The target is a HepT family RNase toxin from a type VII toxin-antitoxin system of Gammaproteobacteria, and the binder is an antibody Fv, a heavy and a light variable domain. Residues are numbered sequentially along each chain as shown.

Target sequence: MILAEKLESLRKCVRRLEEKRAASIAELRADQDRQDILTLNLTRAVQLCVDMATHMLTTTEEPAPATMGEAFDGLAHLGLIDSTLQTQLKAAVGFRNVAIHNYQ

Starting design, heavy then light: VH: QVQLVQSGAEVKKPGASVKVSCKASGYTLTSFVIHWVRQAPGQRLEWMGWIQHELGSTRYSQKFQDRVTITRDTSTTTAYMELSSLRSEDTAVYYCALFIRSSGGTLTNIWGQGTMVTVSS VL: DIVMTQSPDSLAVSLGERATINCKSSQSLEYSSNGKNYLAWYQQKPGQPPNLLIYWGSKRASGVPDRFSGSGSGTDFTLTISSLQAEDVAVYYCHQSYSDDRTFGGGTKVEIK

Here is the predicted structure of the unmutated complex.
């Protein structure tokens, strides 16, 4: 229920990102509406990943995460993601935090 | 007040399959992880795998991954463990278990009563 | 596979005395990302399923009496029962959940001397 709903929301974000992907950096720079749509959907996708991870950890022996990145540490330990993806997702949290700050 | 109730004892021939059920009751959440663990007579415990009940995702022990399938039915809040190509050394008690947290965040676990599976020729 | 080695295999202790059980893993159970040791202790009484006593090496599970304590880190862990009671007669297992392929120790049978 909760995980299934979040997963479907994540899929919608990914589909929207694919639809609005620019063919070049020049095209992206020239189109503010595209930039806004991509930024919104990317930051929401990252937040959904964190929310799903945190939810999965509450039913395991993993420590409760104190930060967004720690949620992915728990998933990596459970073997649900590998260490490469763990690192990439933690970097994506950094991007999301910068992006939210810039639009606030 | 969570309880795990397992299906009854089974007697099987070598080469057959067995499917053990584990029904969770007294629990209103649908998102939890069920572990399967077995114990042959006089032997240590062996972890077999787990299933995340809501999504159906699984992890298996390398020892069992070719013969074990863990599934669930969300409508009955029941997990299943099926072990195929049974051998006499598969004679064991099979347990399901889950972790829960108290209001203070302290962990504990709940175990099913166990299901004896006897494999004999 | 992470091999878990317990010692002793069995142990007889007088009521009210200290029981000490050791567990050694073939590799470190400390997860660098969070600093936790993924080592648990289980108690199994005759004819019953196991029961969680200790997790993360030293954290007592809900409802476990204070006489049970866990210590150690990395590869070497100890379960101590500070004052053995009659109801503590059981087999005790250490268990690692550091790797995907979780494993138990061979068990230590504790009896009243």
């Amino acid at each position: 229920m909760i995980l299934a709903e979040k997963l479907e929301s994540l899929r919608k974000c990914v589909r929207r990102l694919e639809e609005k992907r620019a063919a070049s950096i020049a095209e992206l720079r020239a189109d503010q509406d595209r930039q806004d749509i991509l930024t919104l959907n990317l930051t929401r996708a990252v937040q959904l990943c964190v929310d799903m991870a945190t939810h999965m950890l509450t039913t395991t022996e993993e420590p409760a995460p104190a930060t967004m990145g720690e949620a992915f540490d728990g998933l990596a330990h459970l073997g649900l993601i590998d260490s490469t993806l763990q690192t990439q997702l933690k970097a994506a949290v950094g991007f999301r935090n910068v992006a939210i700050h810039n639009y606030q | 007040q969570v309880q795990l109730v397992q299906s009854g004892a089974e007697v099987k021939k070598p080469g057959a399959s067995v499917k053990v059920s584990c029904k969770a009751s007294g629990y209103t959440l649908t998102s939890f992880v069920i572990h399967w663990v077995r114990q042959a007579p006089g032997q240590r415990l062996e972890w077999m795998g787990w299933i995340q009940h809501e999504l159906g995702s699984t992890r298996y022990s390398q020892k069992f991954q070719d013969r074990v399938t863990i599934t669930r039915d969300t409508s009955t809040t029941t997990a299943y463990m099926e072990l195929s190509s049974l051998r006499s050394e598969d004679t064991a008690v099979y347990y399901c278990a889950l972790f829960i947290r108290s209001s203070g965040g302290t962990l504990t676990n709940i175990w099913g009563q166990g299901t004896m599976v006897t494999v004999s020729s | 596979d992470i091999v878990m080695t317990q010692s002793p295999d069995s142990l007889a202790v007088s009521l009210g005395e200290r029981a000490t059980i050791n567990c050694k893993s073939s590799q470190s159970l400390e997860y660098s990302s969070n600093g936790k040791n993924y080592l648990a202790w289980y108690q199994q009484k005759p004819g019953q399923p196991p029961n969680l006593l200790i997790y993360w090496g030293s954290k007592r599970a809900s409802g476990v009496p204070d006489r049970f304590s866990g210590s150690g880190s990395g590869t070497d862990f100890t379960l101590t029962i500070s004052s053995l009671q009659a109801e503590d007669v059981a087999v005790y297992y250490c268990h690692q959940s550091y790797s995907d392929d979780r494993t138990f120790g061979g068990g230590t049978k504790v009896e009243i001397k």

Every structure and every outcome below was computed by a structure prediction model and has not been tested at the bench, so whether any of these designs really binds is unknown.

## Design 1: light Y38V

If we introduce light Y38V, what we will see is far looser predicted binding, so the starting design remained the running best. Light Y38 sits in CDR-L1. Its side chain hydrogen-bonded to target E62, and its ring packed against E62 and H77. Valine is smaller, has no ring and cannot hydrogen-bond through its side chain. The model could not place V38 with confidence, so its new contacts cannot be read. The likely reason for the large drop is the loss of a side chain that combined an aromatic surface with a polar group.

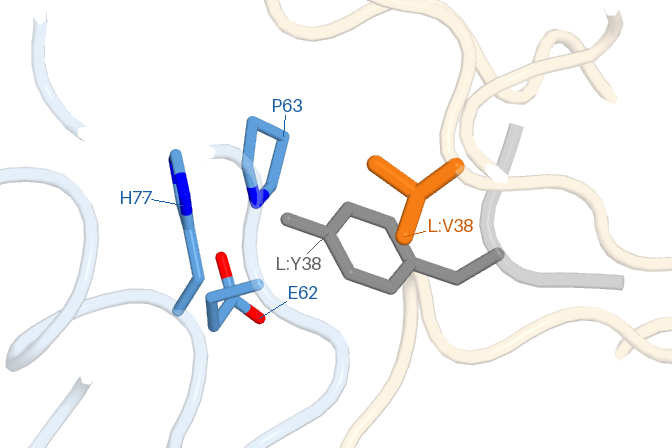
Light Y38V with target residues E62, P63 and H77: the old side chain is gray, the new one orange and the target blue. Throughout, dashed lines are the polar contacts of just the one model drawn; the description keeps to bonds found in a majority of the models.

## Design 2: light Y31N

For variant light Y31N, predicted target affinity versus the running best was lower, and the substitution was not kept. Light Y31, also in CDR-L1, packed on target D73 and H77, and its side chain hydrogen-bonded to the backbone of D73. Asparagine is polar but much shorter and has no ring. N31 only grazed H77, and the contacts with D73 were gone. A plausible reading is that this position needs a large side chain to cover the helix surface around H77.

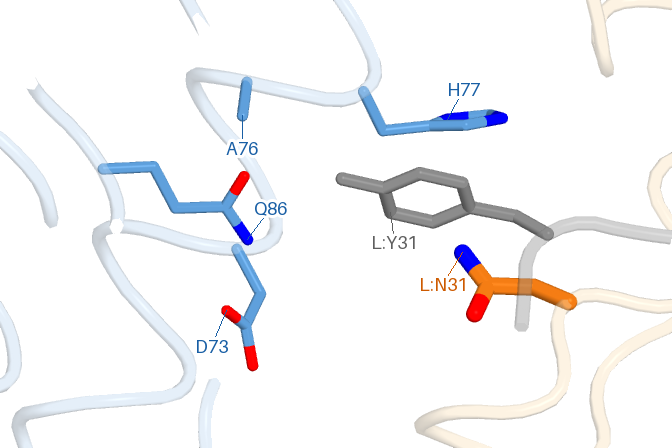
Light Y31N with target residues D73, A76, H77 and Q86.

## Design 3: heavy E54Y

Introduced into the running best, heavy E54Y produced no net change in predicted binding to the target; the running best stood. Heavy E54 lies in CDR-H2. Its acidic side chain hydrogen-bonded to the backbone of M1, I2, L3 and A4, at the start of the target chain, and packed on M1 and L3. Y54 kept only the packing on L3. Three contacts elsewhere also went: heavy S31 on H55, heavy L55 on L3, and the light Y31 hydrogen bond to the D73 backbone. So many losses with so little effect are not explained by the contacts. They do warn us against counting hydrogen bonds as if each were worth the same.

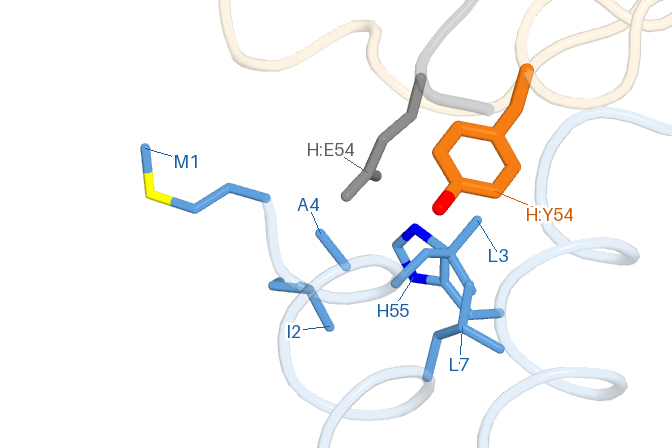
Heavy E54Y with target residues M1, I2, L3, A4, L7 and H55.

## Design 4: heavy F32Y

Should heavy F32Y be made, recognition of the target was predicted to continue unaltered, and F32 stayed in the running best. This CDR-H1 residue packed on target T59, a loop residue. Tyrosine is phenylalanine plus a hydroxyl group, and Y32 packed on T59 just as before, with no new hydrogen bond. The simplest inference is that the ring does the work here and the extra hydroxyl finds no useful partner.

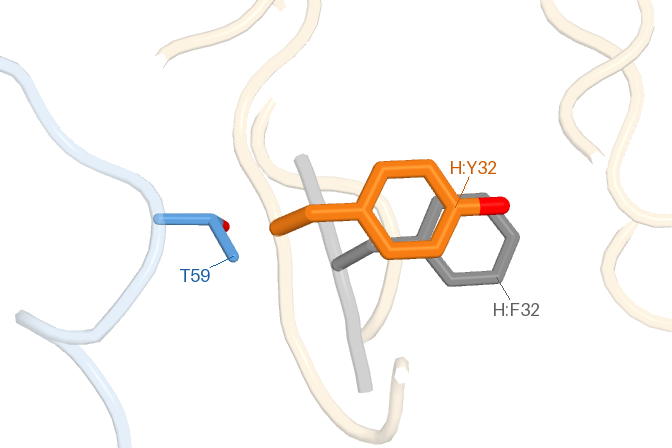
Heavy F32Y with target residue T59.

## Design 5: heavy R101Y

In the heavy R101Y variant, the binder's predicted hold on the target was weaker, so R101 was retained. Heavy R101 is in CDR-H3, and its side chain hydrogen-bonded to the backbone of target T60 and E62. Tyrosine replaced a long, positively charged side chain with a neutral aromatic one. The model gave no trustworthy placement for Y101, and neither backbone bond was seen again. Losing those bonds probably contributed to the decline.

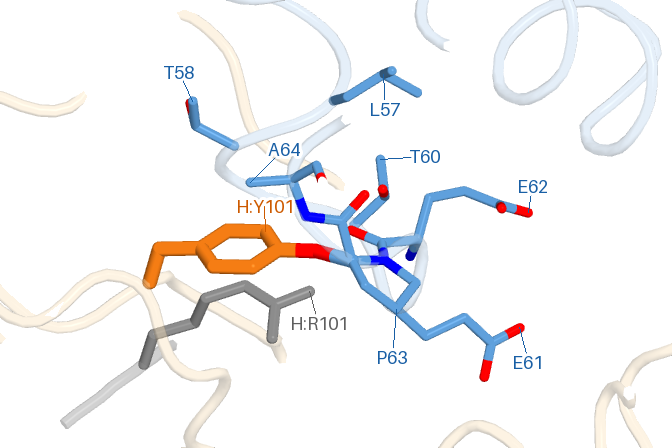
Heavy R101Y with target residues L57, T58, T60, E61, E62, P63 and A64.

## Design 6: light Y31W + light Y98H

If we introduce light Y31W + light Y98H, what we will see is steady predicted binding, and neither substitution was carried forward. W31 kept the packing on target H77 but lost both the packing on D73 and the hydrogen bond to its backbone. In CDR-L3, light Y98 had bonded to H77 through its own backbone; H98 merely brushed H77. Heavy E54 also lost its bond to the backbone of M1. Set beside Y31N, this result fits the idea that a large aromatic residue at light 31 matters more than the D73 contacts, although the two substitutions were made together and cannot be judged separately.

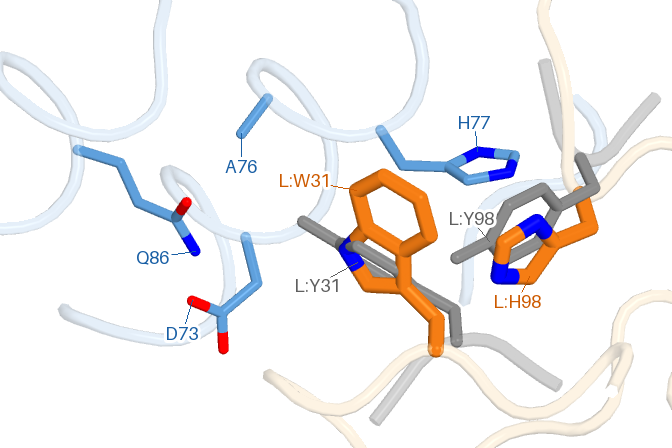
Light Y31W + light Y98H with target residues D73, A76, H77 and Q86.

## Design 7: heavy T30I

For variant heavy T30I, predicted target affinity versus the running best was similar, and T30 was kept. Heavy T30, in CDR-H1, had little more than a glancing contact with target M1. Isoleucine is bulkier and more hydrophobic, and I30 packed on H55. At the same time, heavy E54 lost its hydrogen bond to the backbone of M1. The new contact and the lost one may roughly have offset each other.

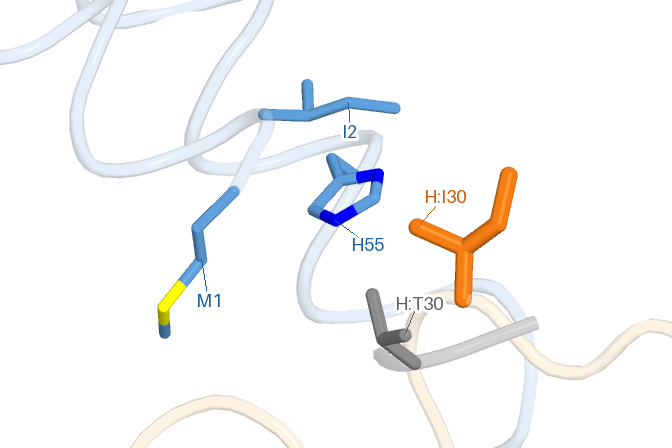
Heavy T30I with target residues M1, I2 and H55.

## Design 8: light D100G

Introduced into the running best, light D100G produced no net change in predicted binding to the target, and the running best was left as it was. Light D100, in CDR-L3, made only slight contact with target H77, L78 and G79. Glycine has no side chain beyond a hydrogen, and G100 held no lasting contact at all. With so little touching the target to begin with, there was probably little to lose.

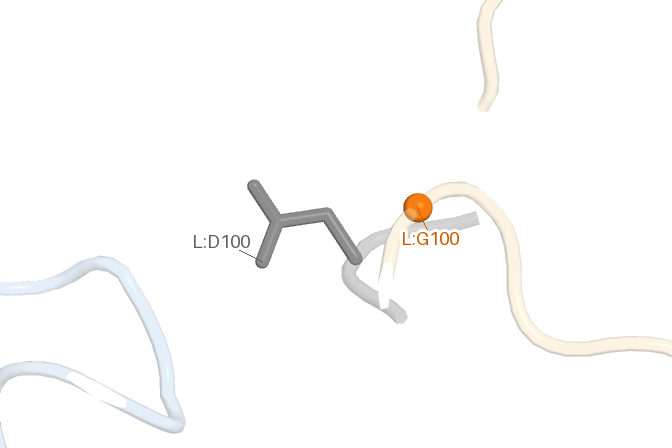
Light D100G, with the old binder laid onto the new pose; no target residue is close enough to be drawn.

## Design 9: heavy S57I + heavy F99Y

Should heavy S57I + heavy F99Y be made, recognition of the target was predicted to improve, and this design became the running best. Heavy S57, in CDR-H2, had no stable contact with the target; I57 just reached M56 and L80. In CDR-H3, heavy F99 had packed on E61, and Y99 packed on both T60 and E61. Elsewhere, the backbone of heavy V33 gained a hydrogen bond to T59, and the light Y31 side chain gained one to Q86, while heavy E54 lost its bond to the M1 backbone. The broader packing of Y99 is the clearest local change, but the pair was never separated, so the gain belongs to both.

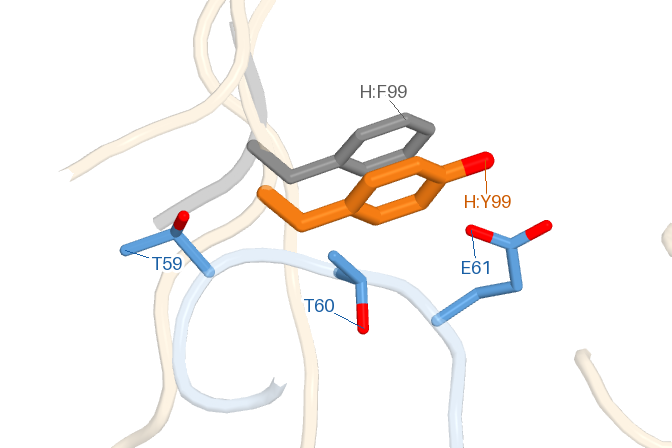
Heavy F99Y with target residues T59, T60 and E61.

## Design 10: heavy R101H + heavy L107M

In the heavy R101H + heavy L107M variant, the binder's predicted hold on the target was unchanged, and the running best kept R101 and L107. Both positions are in CDR-H3. H101 retained the side-chain hydrogen bonds to the backbone of target T60 and E62, and also packed on T58. M107 packed on E61, as L107 had. Around them, heavy V33 gained packing on T60; light S97 exchanged its hydrogen bond to E61 for packing, and light Y38 lost its packing on E61. Compared with R101Y, this suggests that keeping the backbone bonds matters more than keeping arginine itself, with the caution that L107M came along too.

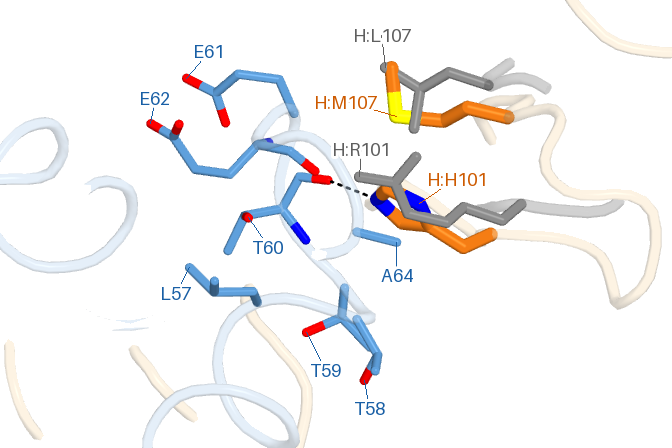
Heavy R101H + heavy L107M with target residues L57, T58, T59, T60, E61, E62 and A64.

## Design 11: light Y98N

If we introduce light Y98N, what we will see is tighter predicted binding, and N98 joined I57 and Y99 in the running best. Light Y98 had met target H77 through a backbone hydrogen bond, with its large side chain making no listed contact of its own. Asparagine is smaller and polar, and the N98 side chain itself hydrogen-bonded to H77. Heavy E54 also regained its bond to the backbone of M1. Because this substitution was made alone, the gain can be assigned to it; the likely cause is the direct polar contact with H77.

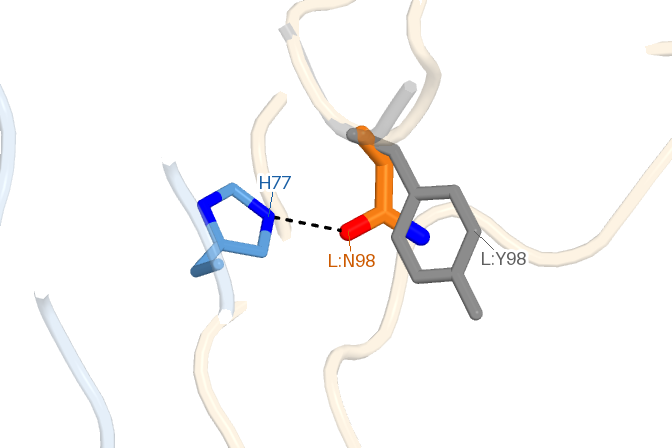
Light Y98N with target residue H77.

## Design 12: heavy Q52F + light D100L

For variant heavy Q52F + light D100L, predicted target affinity versus the running best was similar, so neither was adopted. Heavy Q52, in CDR-H2, had no stable target contact, whereas F52 packed on the hydrophobic residues L3 and M56. Light L100 only skimmed H77, L78 and G79. Heavy E54 gained a hydrogen bond to H55, and heavy R101 gained one to the backbone of T58. The contacts grew while the prediction held level, and nothing in them explains why.

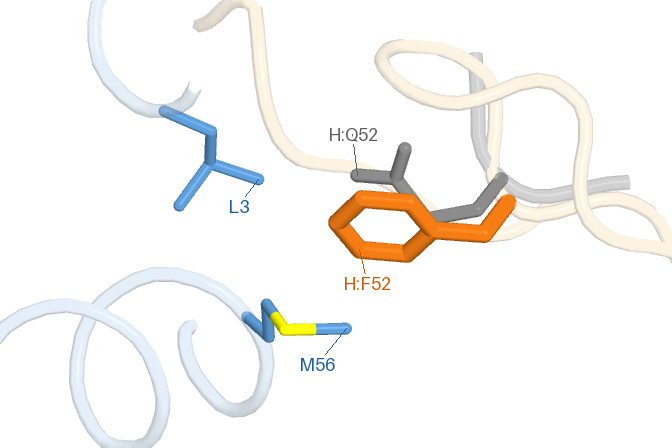
Heavy Q52F with target residues L3 and M56.

## Design 13: heavy F32Y + light K36Y

Introduced into the running best, heavy F32Y + light K36Y produced no net change in predicted binding to the target, and both original residues stayed. Y32 touched T59 more lightly than F32 had. In CDR-L1, light K36 had packed on target P63, and Y36 did the same. Heavy E54 added packing on I2, and heavy R59 added packing on G79. At light 36, contact with the nonpolar proline seems to need bulk rather than a positive charge.

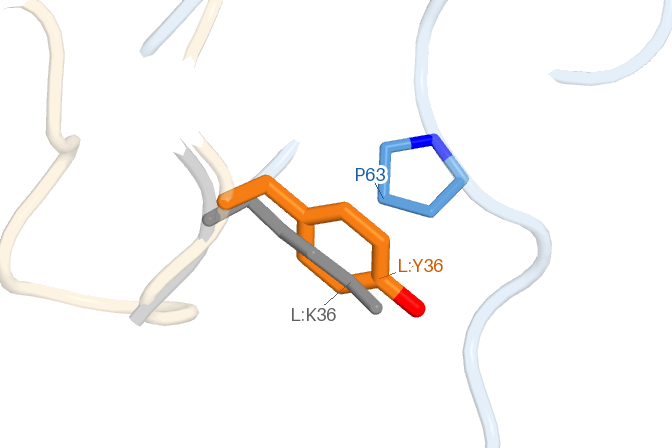
Light K36Y with target residue P63.

## Design 14: light S33V

Should light S33V be made, recognition of the target was predicted to continue unaltered, and S33 was kept. Light S33, in CDR-L1, packed on target D73 and hydrogen-bonded to Q86. Valine cannot form that side-chain bond, but V33 still packed on D73. The bond to Q86 therefore appears to add little.

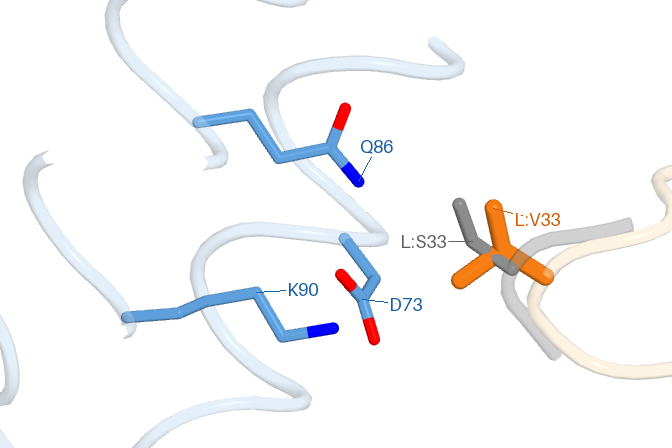
Light S33V with target residues D73, Q86 and K90.

## Design 15: heavy Q52F + light G57A

In the heavy Q52F + light G57A variant, the binder's predicted hold on the target was unchanged, and the running best stood. F52 again packed on target L3 and M56. Light G57, in CDR-L2, had no stable contact with the target, and neither did A57. Heavy E54 gained a hydrogen bond to H55 but lost the one to the M1 backbone, while heavy Y99 gained one to E61. The added methyl group at light 57 lay away from the target, so little effect would be expected from it.

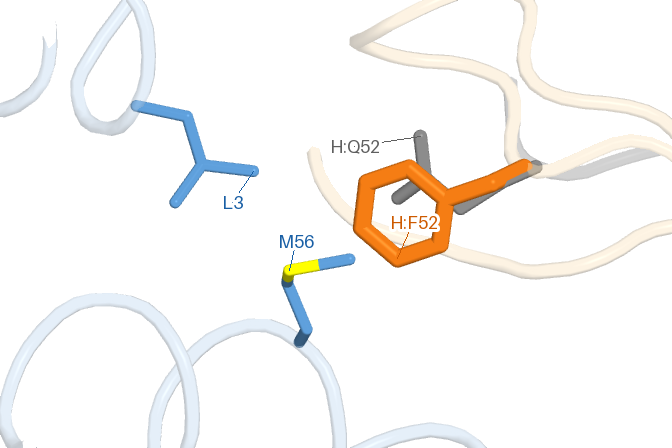
Heavy Q52F with target residues L3 and M56.

## Design 16: heavy Q52F

If we introduce heavy Q52F on its own, what we will see is steady predicted binding, and Q52 remained. F52 packed on L3 and M56 once more. Heavy S31 gained a hydrogen bond to the backbone of H55, heavy E54 one to H55, and heavy R101 one to the backbone of T58. With no partner substitution to mask a benefit, the lesson is plain: a new hydrophobic contact need not raise predicted affinity. The contacts do not show what cancelled it.

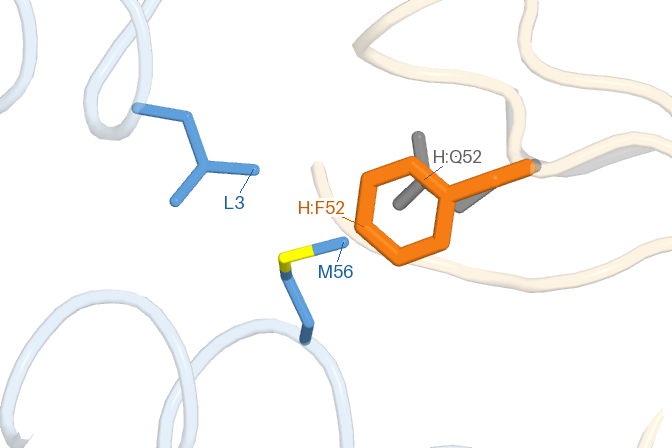
Heavy Q52F with target residues L3 and M56.

## Design 17: heavy H53S

For variant heavy H53S, predicted target affinity versus the running best was similar, and H53 was retained. Heavy H53, in CDR-H2, had no stable target contact, and the smaller S53 made none either. Nearby, heavy E54 gained a hydrogen bond to H55 and lost its bond to the M1 backbone, and heavy Y99 gained one to E61. A residue that does not touch the target probably has little direct influence on binding.

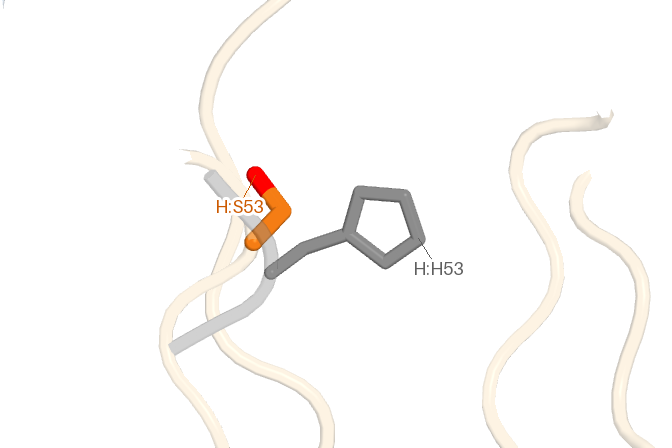
Heavy H53S; no target residue is close enough to be drawn.

## Design 18: light S33Y

Introduced into the running best, light S33Y produced no net change in predicted binding to the target, and S33 stayed. Y33 packed on both D73 and Q86, but the serine's hydrogen bond to Q86 was gone, and light Y31 lost its own bond to Q86. Heavy E54 gained a bond to the backbone of A4. Larger packing and fewer polar contacts may have balanced out.

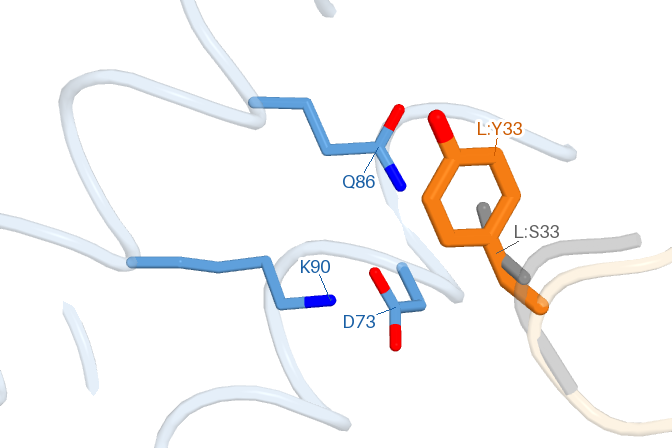
Light S33Y with target residues D73, Q86 and K90.

## The overall best and what this target wants

The overall best was the design reached with light Y98N, carrying heavy S57I, heavy F99Y and light Y98N. Its predicted affinity was far better than that of the starting design, though the model was only moderately confident in its interface.

Final design, heavy then light: VH: QVQLVQSGAEVKKPGASVKVSCKASGYTLTSFVIHWVRQAPGQRLEWMGWIQHELGITRYSQKFQDRVTITRDTSTTTAYMELSSLRSEDTAVYYCALYIRSSGGTLTNIWGQGTMVTVSS VL: DIVMTQSPDSLAVSLGERATINCKSSQSLEYSSNGKNYLAWYQQKPGQPPNLLIYWGSKRASGVPDRFSGSGSGTDFTLTISSLQAEDVAVYYCHQSNSDDRTFGGGTKVEIK

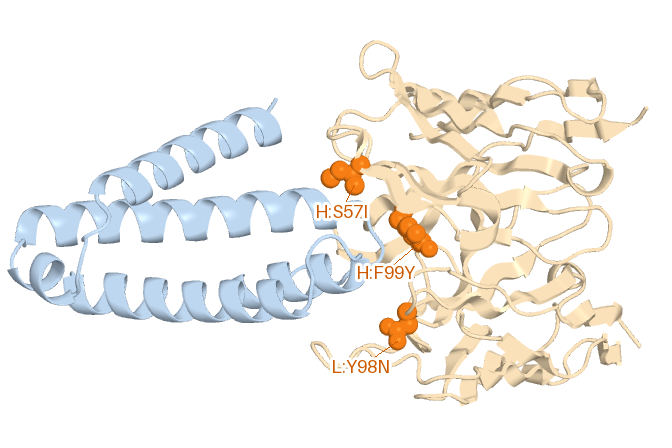
The whole final complex, with the target in pale blue, the binder in pale orange and the side chains that differ from the start as orange spheres.

On the light chain, the predictions favor tyrosine at 38, where an aromatic ring and a polar group together meet E62 and H77; avoid a small aliphatic residue there. At 31 they favor a large aromatic residue against H77. Tyrosine is the safest choice, tryptophan was tolerated only alongside a second substitution, and the short asparagine was worse. At 98 they favor asparagine, whose side chain bonds to H77.

On the heavy chain, they favor a residue at 101 that can hydrogen-bond to the backbone of T60 and E62. Arginine does so, histidine did so in a paired substitution, and tyrosine should be avoided. Tyrosine at 99 and isoleucine at 57 are favored as a pair, with their separate shares unknown.

Other positions were forgiving: heavy 32 accepted phenylalanine or tyrosine, heavy 54 glutamate or tyrosine, and light 33 serine, valine or tyrosine. Light 36 accepted lysine or, in a pair, tyrosine. Heavy W50 against L80, light W56 against P63 and the E61 backbone, and light R102 in a salt bridge with E61 also belong to the predicted interface, but they were never varied, so their importance is untested. Finally, avoid assuming that more contact means better binding: phenylalanine at heavy 52 added packing in three designs without a predicted gain.